Interviewer: One residue stands out in this site: a tryptophan on a strand of the target, a PadR family transcriptional regulator from Arthrobacter. The chain shown may be only one domain of it.
Target sequence: MARDLTVEGVVRSALPIAILAALKPQATHGYALIELLSTQGFSDVKGGTLYPILARLEQQGLVRSAWDHSQSGPGRKMFTTTTEGDRLVDAATKAWQDMGQTLKNLSTLGVVQS
Starting minibinder, 74 residues: MRELTEREFHRGMDRLQRALGPASTTVIEEVYEVAGGDAETFERYMAEVFRVVAESRGAEEALRRLRRLIRRLA

A model of the two together, with the target as the first chain:
Amino acid sequence: MARDLTVEGVVRSALPIAILAALKPQATHGYALIELLSTQGFSDVKGGTLYPILARLEQQGLVRSAWDHSQSGPGRKMFTTTTEGDRLVDAATKAWQDMGQTLKNLSTLGVVQS
Amino acid sequence: MRELTEREFHRGMDRLQRALGPASTTVIEEVYEVAGGDAETFERYMAEVFRVVAESRGAEEALRRLRRLIRRLA
């Protein structure tokens, strides 16, 4: 599972939270999510990765879906966060900010001795 | 089986979700499980799922056929 510790692997472990965070400001369809994630450093995310995560988040009550018919052609399934999803994004954002500081503190203890 | 383009995959997913509503979530999760959590295998299996949905007359028939498909893939 975590055989290679890489920066990419660490970043990918945040993908479910990143998807949820991307959905918080507004409802979004799957293709637009992939494009948005790509601009934020998740360039390898495709439908085969995205949709199982969305399904899991929906099953957990963190995401829900609706149809948007505002564009020409057939409507698209849109995903958005639930109230619980919003709370999780806020909590996770703070936890990640705190973790960043914790890691920096730990690494500077070693720097003082070097 | 022929590999779907990214556009075809998203279109198939839209059709699946429209045809099955909330049941589509269960199907996606079950197929991902039988694919061993591998995204590329999942995409190949979903191509079969999309075909079954397109050939089926309504959600009840689609779900019956998909249950057989998923068992076979497992």
How does the starting design meet that tryptophan, and what else does it touch?

Designer: In the model, the binder's Arg18, on helix 1, packs against the target's Trp67 and hydrogen-bonds to the backbone of Gly75. Further along helix 1, Phe9, His10 and Met13 gather around the target's Tyr51, while Glu6 reaches Lys46 and the backbone of Gly47. Helix 2 lies over Pro52 and Ala55, and helix 3 sets Phe42 and Glu43 against Gly48. The structures and the effects on binding are all computed estimates, and no experiment has tested them.

Interviewer: The first step is a charge reversal on helix 1, Arg7→Glu. What happens?

Designer: It is predicted to be harmless, and the parent sequence stays as it is. Arg7 has no steady contact with the target, and Glu7 only grazes Tyr31. With so little contact before or after, the charge probably has little to act on.

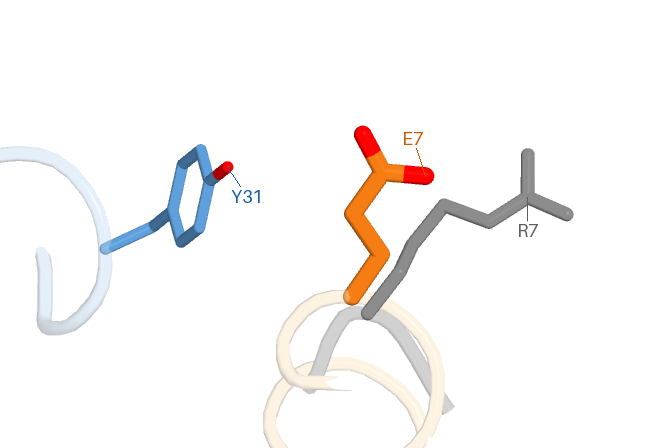
Arg7→Glu, with the old side chain in gray, the new one in orange and the target's Tyr31 in blue. Only one of the repeated predictions is pictured each time, with dashes for its possible hydrogen bonds; only those that persist from model to model count as bonds in the text.

Interviewer: Next, two neighbors on helix 1 change together: Phe9→Trp and His10→Phe. Both face Tyr51.

Designer: The pair is computed to be neither favorable nor unfavorable, so the parent sequence is kept. Trp9 still packs on the target's Gly47 and Tyr51 but leaves Gly48. Phe10 gives up His10's hydrogen bond to Tyr51 and picks up Ile34. A likely reason for the tie is that both positions stay aromatic beside an aromatic target residue.

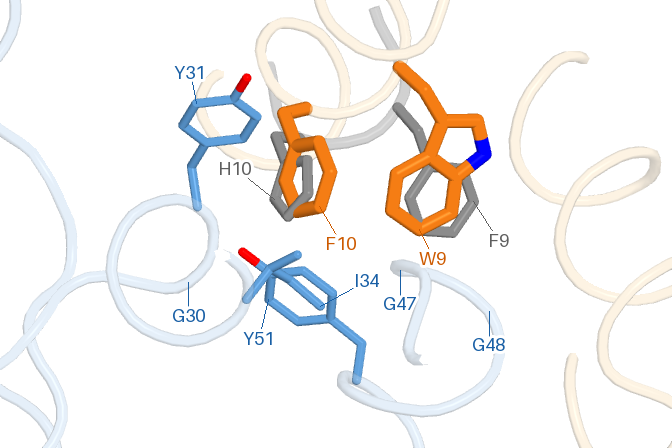
Phe9→Trp and His10→Phe near the target's Gly30, Tyr31, Ile34, Gly47, Gly48 and Tyr51.

Interviewer: The following step pairs Glu6→Trp on helix 1 with Phe42→Ser on helix 3. Glu6 serves Lys46 and Gly47; Phe42 packs on Gly48 and Pro52.

Designer: The modelled interface deteriorates badly, and the parent sequence stands. The model no longer settles on one way of docking, so there are no new contacts to read. Ser42 is small and polar where a large hydrophobic ring sat, which may cost packing, but Trp6 could equally be to blame.

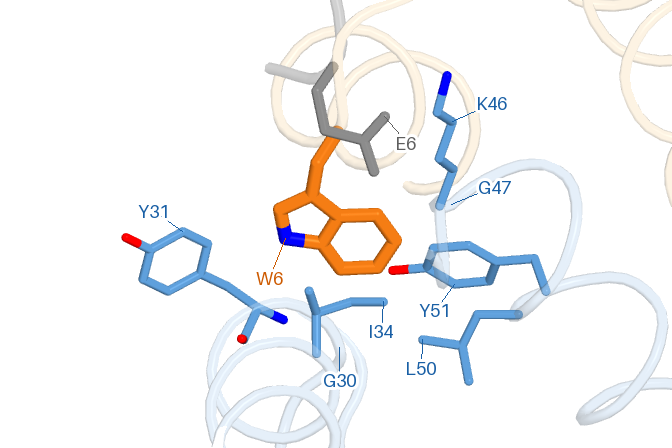
Glu6→Trp near the target's Gly30, Tyr31, Ile34, Lys46, Gly47, Leu50 and Tyr51.

Interviewer: Glu6 changes again, now to glycine, alongside Ile28→Glu on helix 2, where Ile28 packs on Ala55.

Designer: This pair is predicted to be harmful, and it is not carried forward. The binder shifts on the target. Glu3 gains a salt bridge with Lys46, but Gln17 leaves Lys77, Arg18 leaves Trp67, and Glu28 merely brushes Tyr51. Putting a charge where a hydrophobic side chain met Ala55 is a plausible cause, though Gly6 changes at the same time.

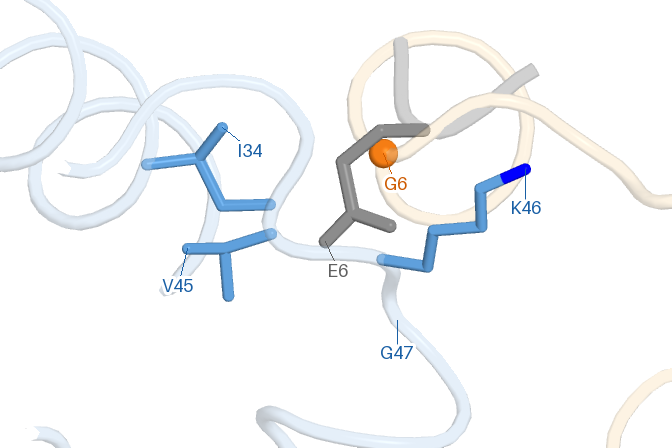
Glu6→Gly near the target's Ile34, Val45, Lys46 and Gly47, with the old binder laid onto the new pose.

Interviewer: Two asparagines come next, both on helix 1: Glu6→Asn and Gln17→Asn.

Designer: Harmless, by prediction; the parent sequence is unchanged. Asn6 loses the firm hold on Lys46 and the hydrogen bond to Gly47, keeping only light touches. Asn17 still packs on Lys77 and also reaches Trp67. Asparagine and glutamine carry the same polar group, which may be why position 17 accepts the swap.

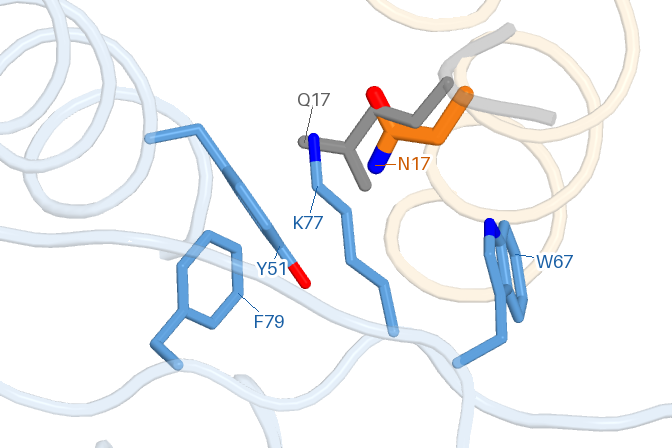
Gln17→Asn near the target's Tyr51, Trp67, Lys77 and Phe79.

Interviewer: Back to the tryptophan. Arg18→Ile is made alone. Does losing the charge matter?

Designer: Not noticeably: the mutation is predicted to be harmless, and the parent sequence keeps Arg18. Ile18 drops the hydrogen bond to Gly75's backbone yet still packs on Trp67. Hydrophobic contact with the tryptophan may make up for the lost polar one.

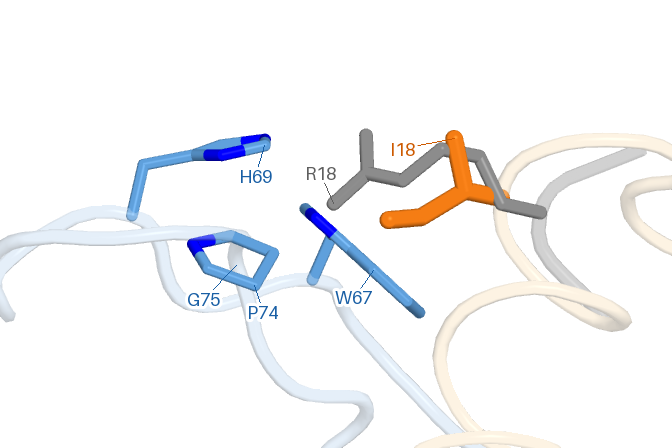
Arg18→Ile near the target's Trp67, His69, Pro74 and Gly75.

Interviewer: Now Glu6→Gln is joined by Asp14→Pro, in the middle of helix 1. Asp14 makes only light contact with Trp67, Arg76 and Lys77.

Designer: The result is computed to be strongly unfavorable, so the parent sequence holds. Again no docked arrangement is reliable enough to compare. Proline disrupts helices, and this helix carries much of the interface, so Pro14 is the natural suspect. The pairing leaves that unproven.

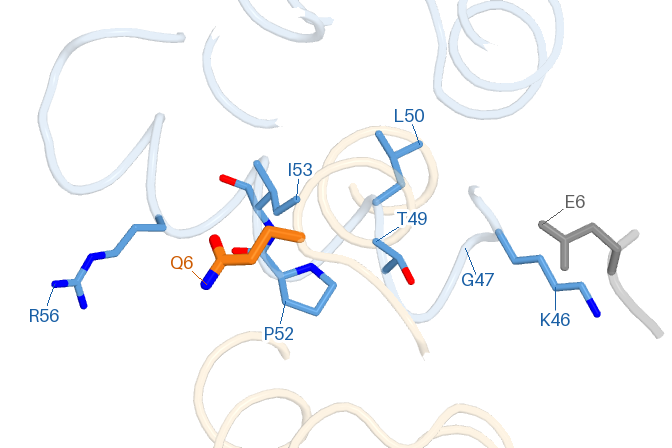
Glu6→Gln near the target's Lys46, Gly47, Thr49, Leu50, Pro52, Ile53 and Arg56, with the variant laid onto the earlier design's pose.

Interviewer: On to helices 2 and 3, with Glu29→Phe and Phe42→Met. Glu29 packs on Ala55 and Gln59.

Designer: The modelled interface improves, and both mutations enter the parent sequence. Phe29 keeps those contacts and adds Arg56, while Met42 covers the same Gly48 and Pro52 that Phe42 did. Glu43 also gains a hydrogen bond to Gly47's backbone. More hydrophobic surface at position 29 may help, but this step cannot divide the credit.

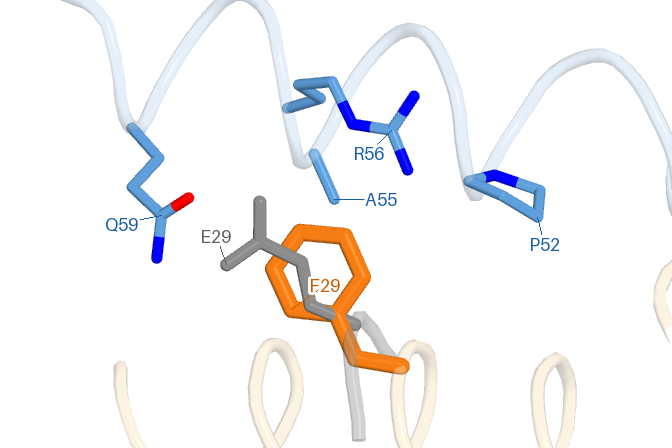
Glu29→Phe near the target's Pro52, Ala55, Arg56 and Gln59.

Interviewer: Two aspartates follow: Tyr32→Asp on helix 2, where Tyr32 packs on Pro52, and Glu40→Asp on helix 3, where Glu40 has no steady partner.

Designer: Together they are computed to be favorable, and both are carried forward. Asp32 still packs on Pro52 and adds a salt bridge with Arg56; Asp40 forms one with Lys46. Negative side chains facing positive ones offer a sensible reason, though the gain belongs to the pair.

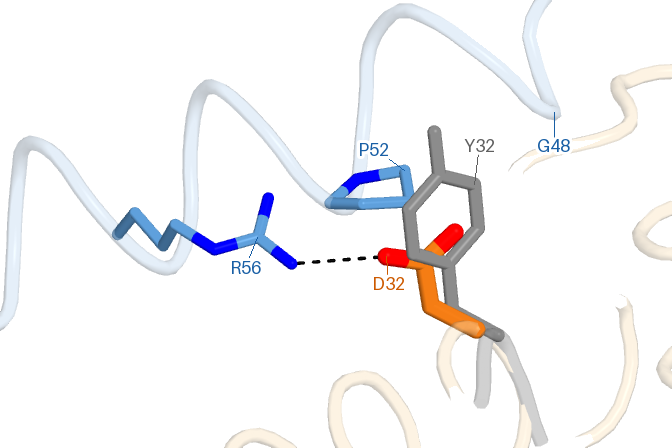
Tyr32→Asp near the target's Gly48, Pro52 and Arg56.

Interviewer: The new Asp32 is then changed to serine, together with Glu43→Asp on helix 3. Glu43 now packs on Lys46 and Gly48 and hydrogen-bonds to the backbones of Gly47 and Gly48.

Designer: That is predicted to be harmful, and the parent sequence keeps Asp32 and Glu43. Ser32 stays on Pro52 but has no charge to pair with Arg56. Asp43 retains only the hydrogen bond to Gly48, perhaps because its side chain is shorter. Either loss could weigh on the prediction.

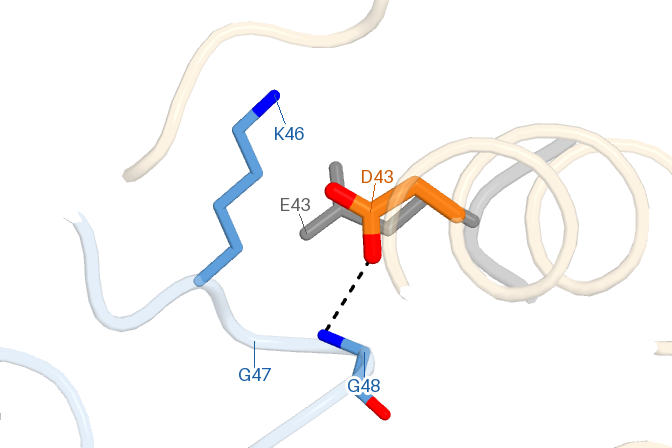
Glu43→Asp near the target's Lys46, Gly47 and Gly48.

Interviewer: Position 43 changes again, to leucine, and Arg18→Thr comes with it.

Designer: The modelled interface collapses, and neither mutation is kept. No dependable docking emerges. Leu43 cannot make the side-chain hydrogen bonds that Glu43 gives the two glycines, which may matter most, but Thr18 is not tested apart from it.

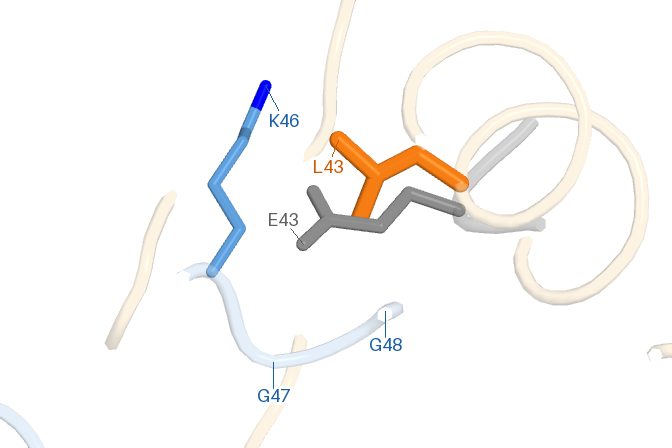
Glu43→Leu near the target's Lys46, Gly47 and Gly48, with the variant laid onto the earlier design's pose.

Interviewer: What of Glu43→Gln, paired with Phe29→Leu on helix 2?

Designer: The pair is predicted to be harmless, leaving the parent sequence as it was. Leu29 holds Ala55, Arg56 and Gln59 and adds Pro52. Gln43 gives up Lys46 and Gly47 but keeps its packing and hydrogen bond at Gly48. Both replacements preserve the broad character of the originals, one hydrophobic and one able to hydrogen-bond.

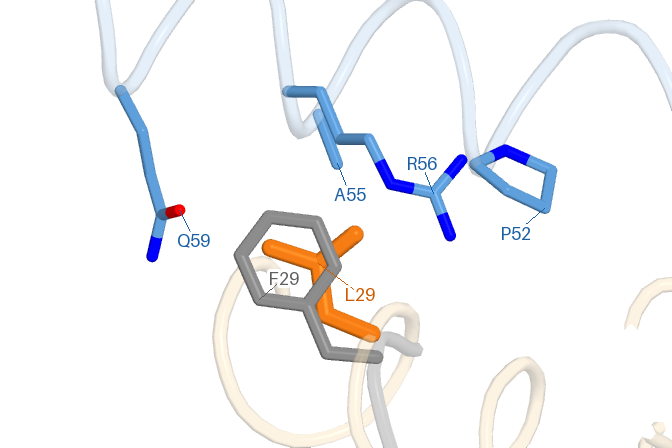
Phe29→Leu near the target's Pro52, Ala55, Arg56 and Gln59.

Interviewer: Helix 1 returns with Glu6→Asp and Arg18→Ala, a much smaller side chain against Trp67.

Designer: No real change is predicted, and the parent sequence stays put. Asp6 retreats to a faint touch on Tyr31, and Ala18 still packs on Trp67. Asp14 now meets Arg76, an opposite charge that may offset some of the loss.

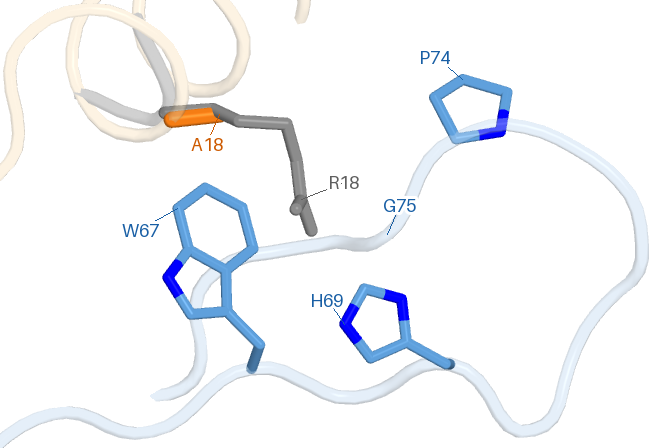
Arg18→Ala near the target's Trp67, His69, Pro74 and Gly75.

Interviewer: Then Phe29→Ile, by itself, on helix 2.

Designer: This one is computed to be favorable, and Ile29 joins the parent sequence. Ile29 keeps Ala55 and Arg56 but lets go of Gln59. Around it, Thr25 and Ile28 now pack on Ala55, and Arg18 reaches Pro74. The smaller side chain may let its neighbors sit closer, though the contacts do not settle the matter.

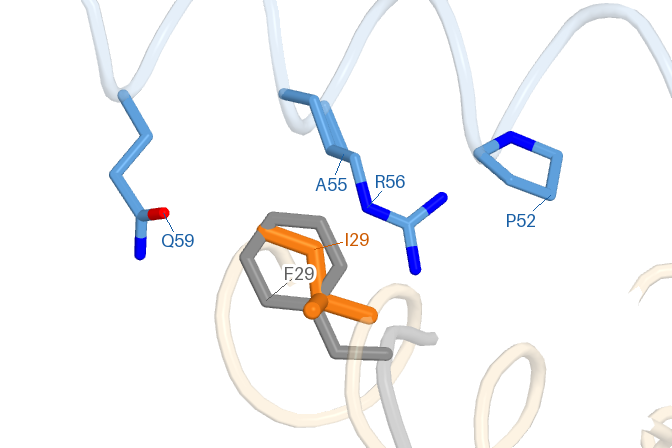
Phe29→Ile near the target's Pro52, Ala55, Arg56 and Gln59.

Interviewer: Position 42 goes back to phenylalanine, Met42→Phe, with Leu66→Ile on helix 4, away from the target.

Designer: Harmless again, in prediction, so Met42 and Leu66 remain. Phe42 packs on the same Gly48 and Pro52, and position 66 has no steady contact either way. Two large hydrophobic side chains seem to serve equally well here.

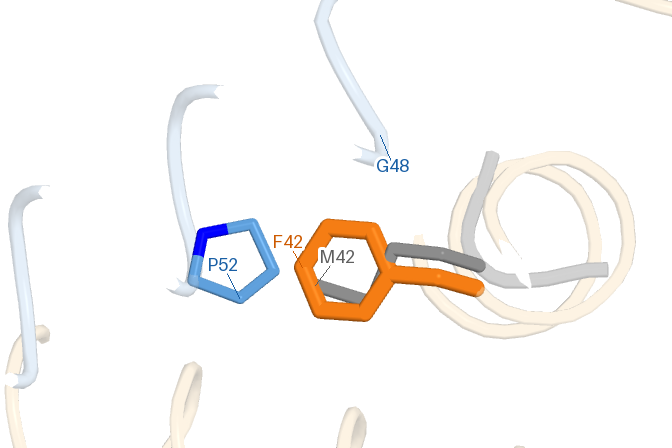
Met42→Phe near the target's Gly48 and Pro52.

Interviewer: And two bulky aromatics: Met13→Trp on helix 1 and Ala39→Tyr on helix 3?

Designer: They are predicted to be severely harmful, and the parent sequence is retained. Trp13 packs on Gly47 and Tyr51, but Tyr39 keeps only Thr49, losing Lys46 and Gly48. Phe9 loses Gly48 and Tyr51, and Glu6 its hydrogen bond to Gly47. Crowding is the likely reason, from either residue or both.

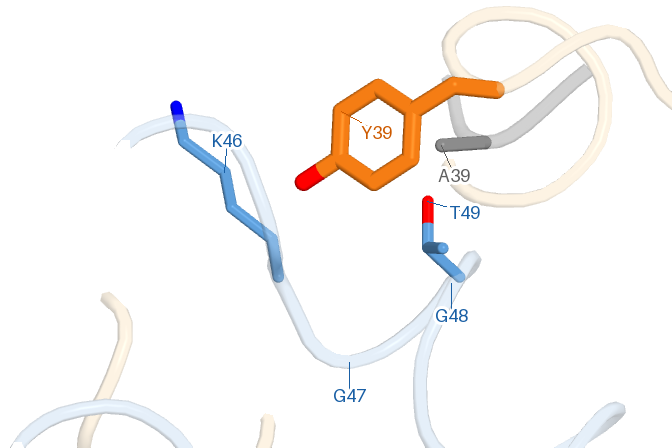
Ala39→Tyr near the target's Lys46, Gly47, Gly48 and Thr49.

Interviewer: Where does that leave the design?

Designer: The best sequence is the parent as it stood after Phe29→Ile. It differs from the start by Ile29, Asp32, Asp40 and Met42, and its predicted improvement over the start is large.
Final design: MRELTEREFHRGMDRLQRALGPASTTVIIEVDEVAGGDADTMERYMAEVFRVVAESRGAEEALRRLRRLIRRLA

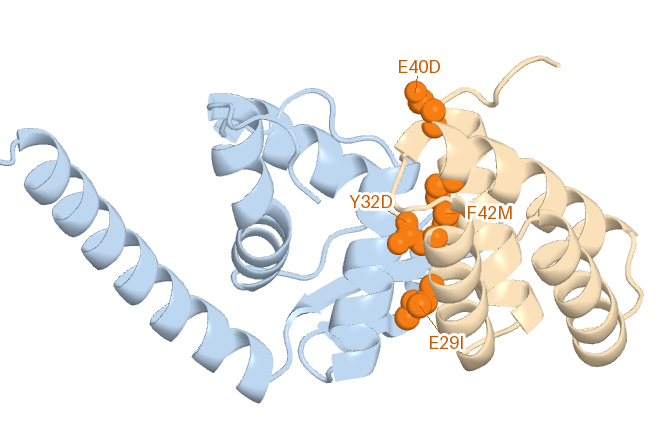
The whole final complex, with the target in pale blue, the binder in pale orange and the side chains that differ from the start as orange spheres.

Interviewer: What, then, does this target want from a binder?

Designer: The predictions favor hydrophobic cover in the middle and negative charge beside Lys46 and Arg56. On helix 1, aromatic side chains at 9 and 10 suit Tyr51. Position 18 needs only to pack on Trp67, since arginine, isoleucine and alanine all serve; threonine remains unclear. Position 6 is forgiving of asparagine and aspartate, and its other replacements fail only in company.

On helix 2, position 29 favors isoleucine, the one gain seen in isolation, while 28 is best left hydrophobic. Aspartates at 32 and 40 match Arg56 and Lys46, although they were only credited together. On helix 3, methionine or phenylalanine at 42 covers Gly48 and Pro52. Position 43 wants a side chain that hydrogen-bonds to the glycine backbones: glutamate is the safest choice and glutamine looks tolerable.

What to avoid is less certain, because each damaging step changed two residues. The predictions still advise against proline within helix 1, a charge at 28, serine at 42, leucine at 43, and large aromatics at 13 and 39 together.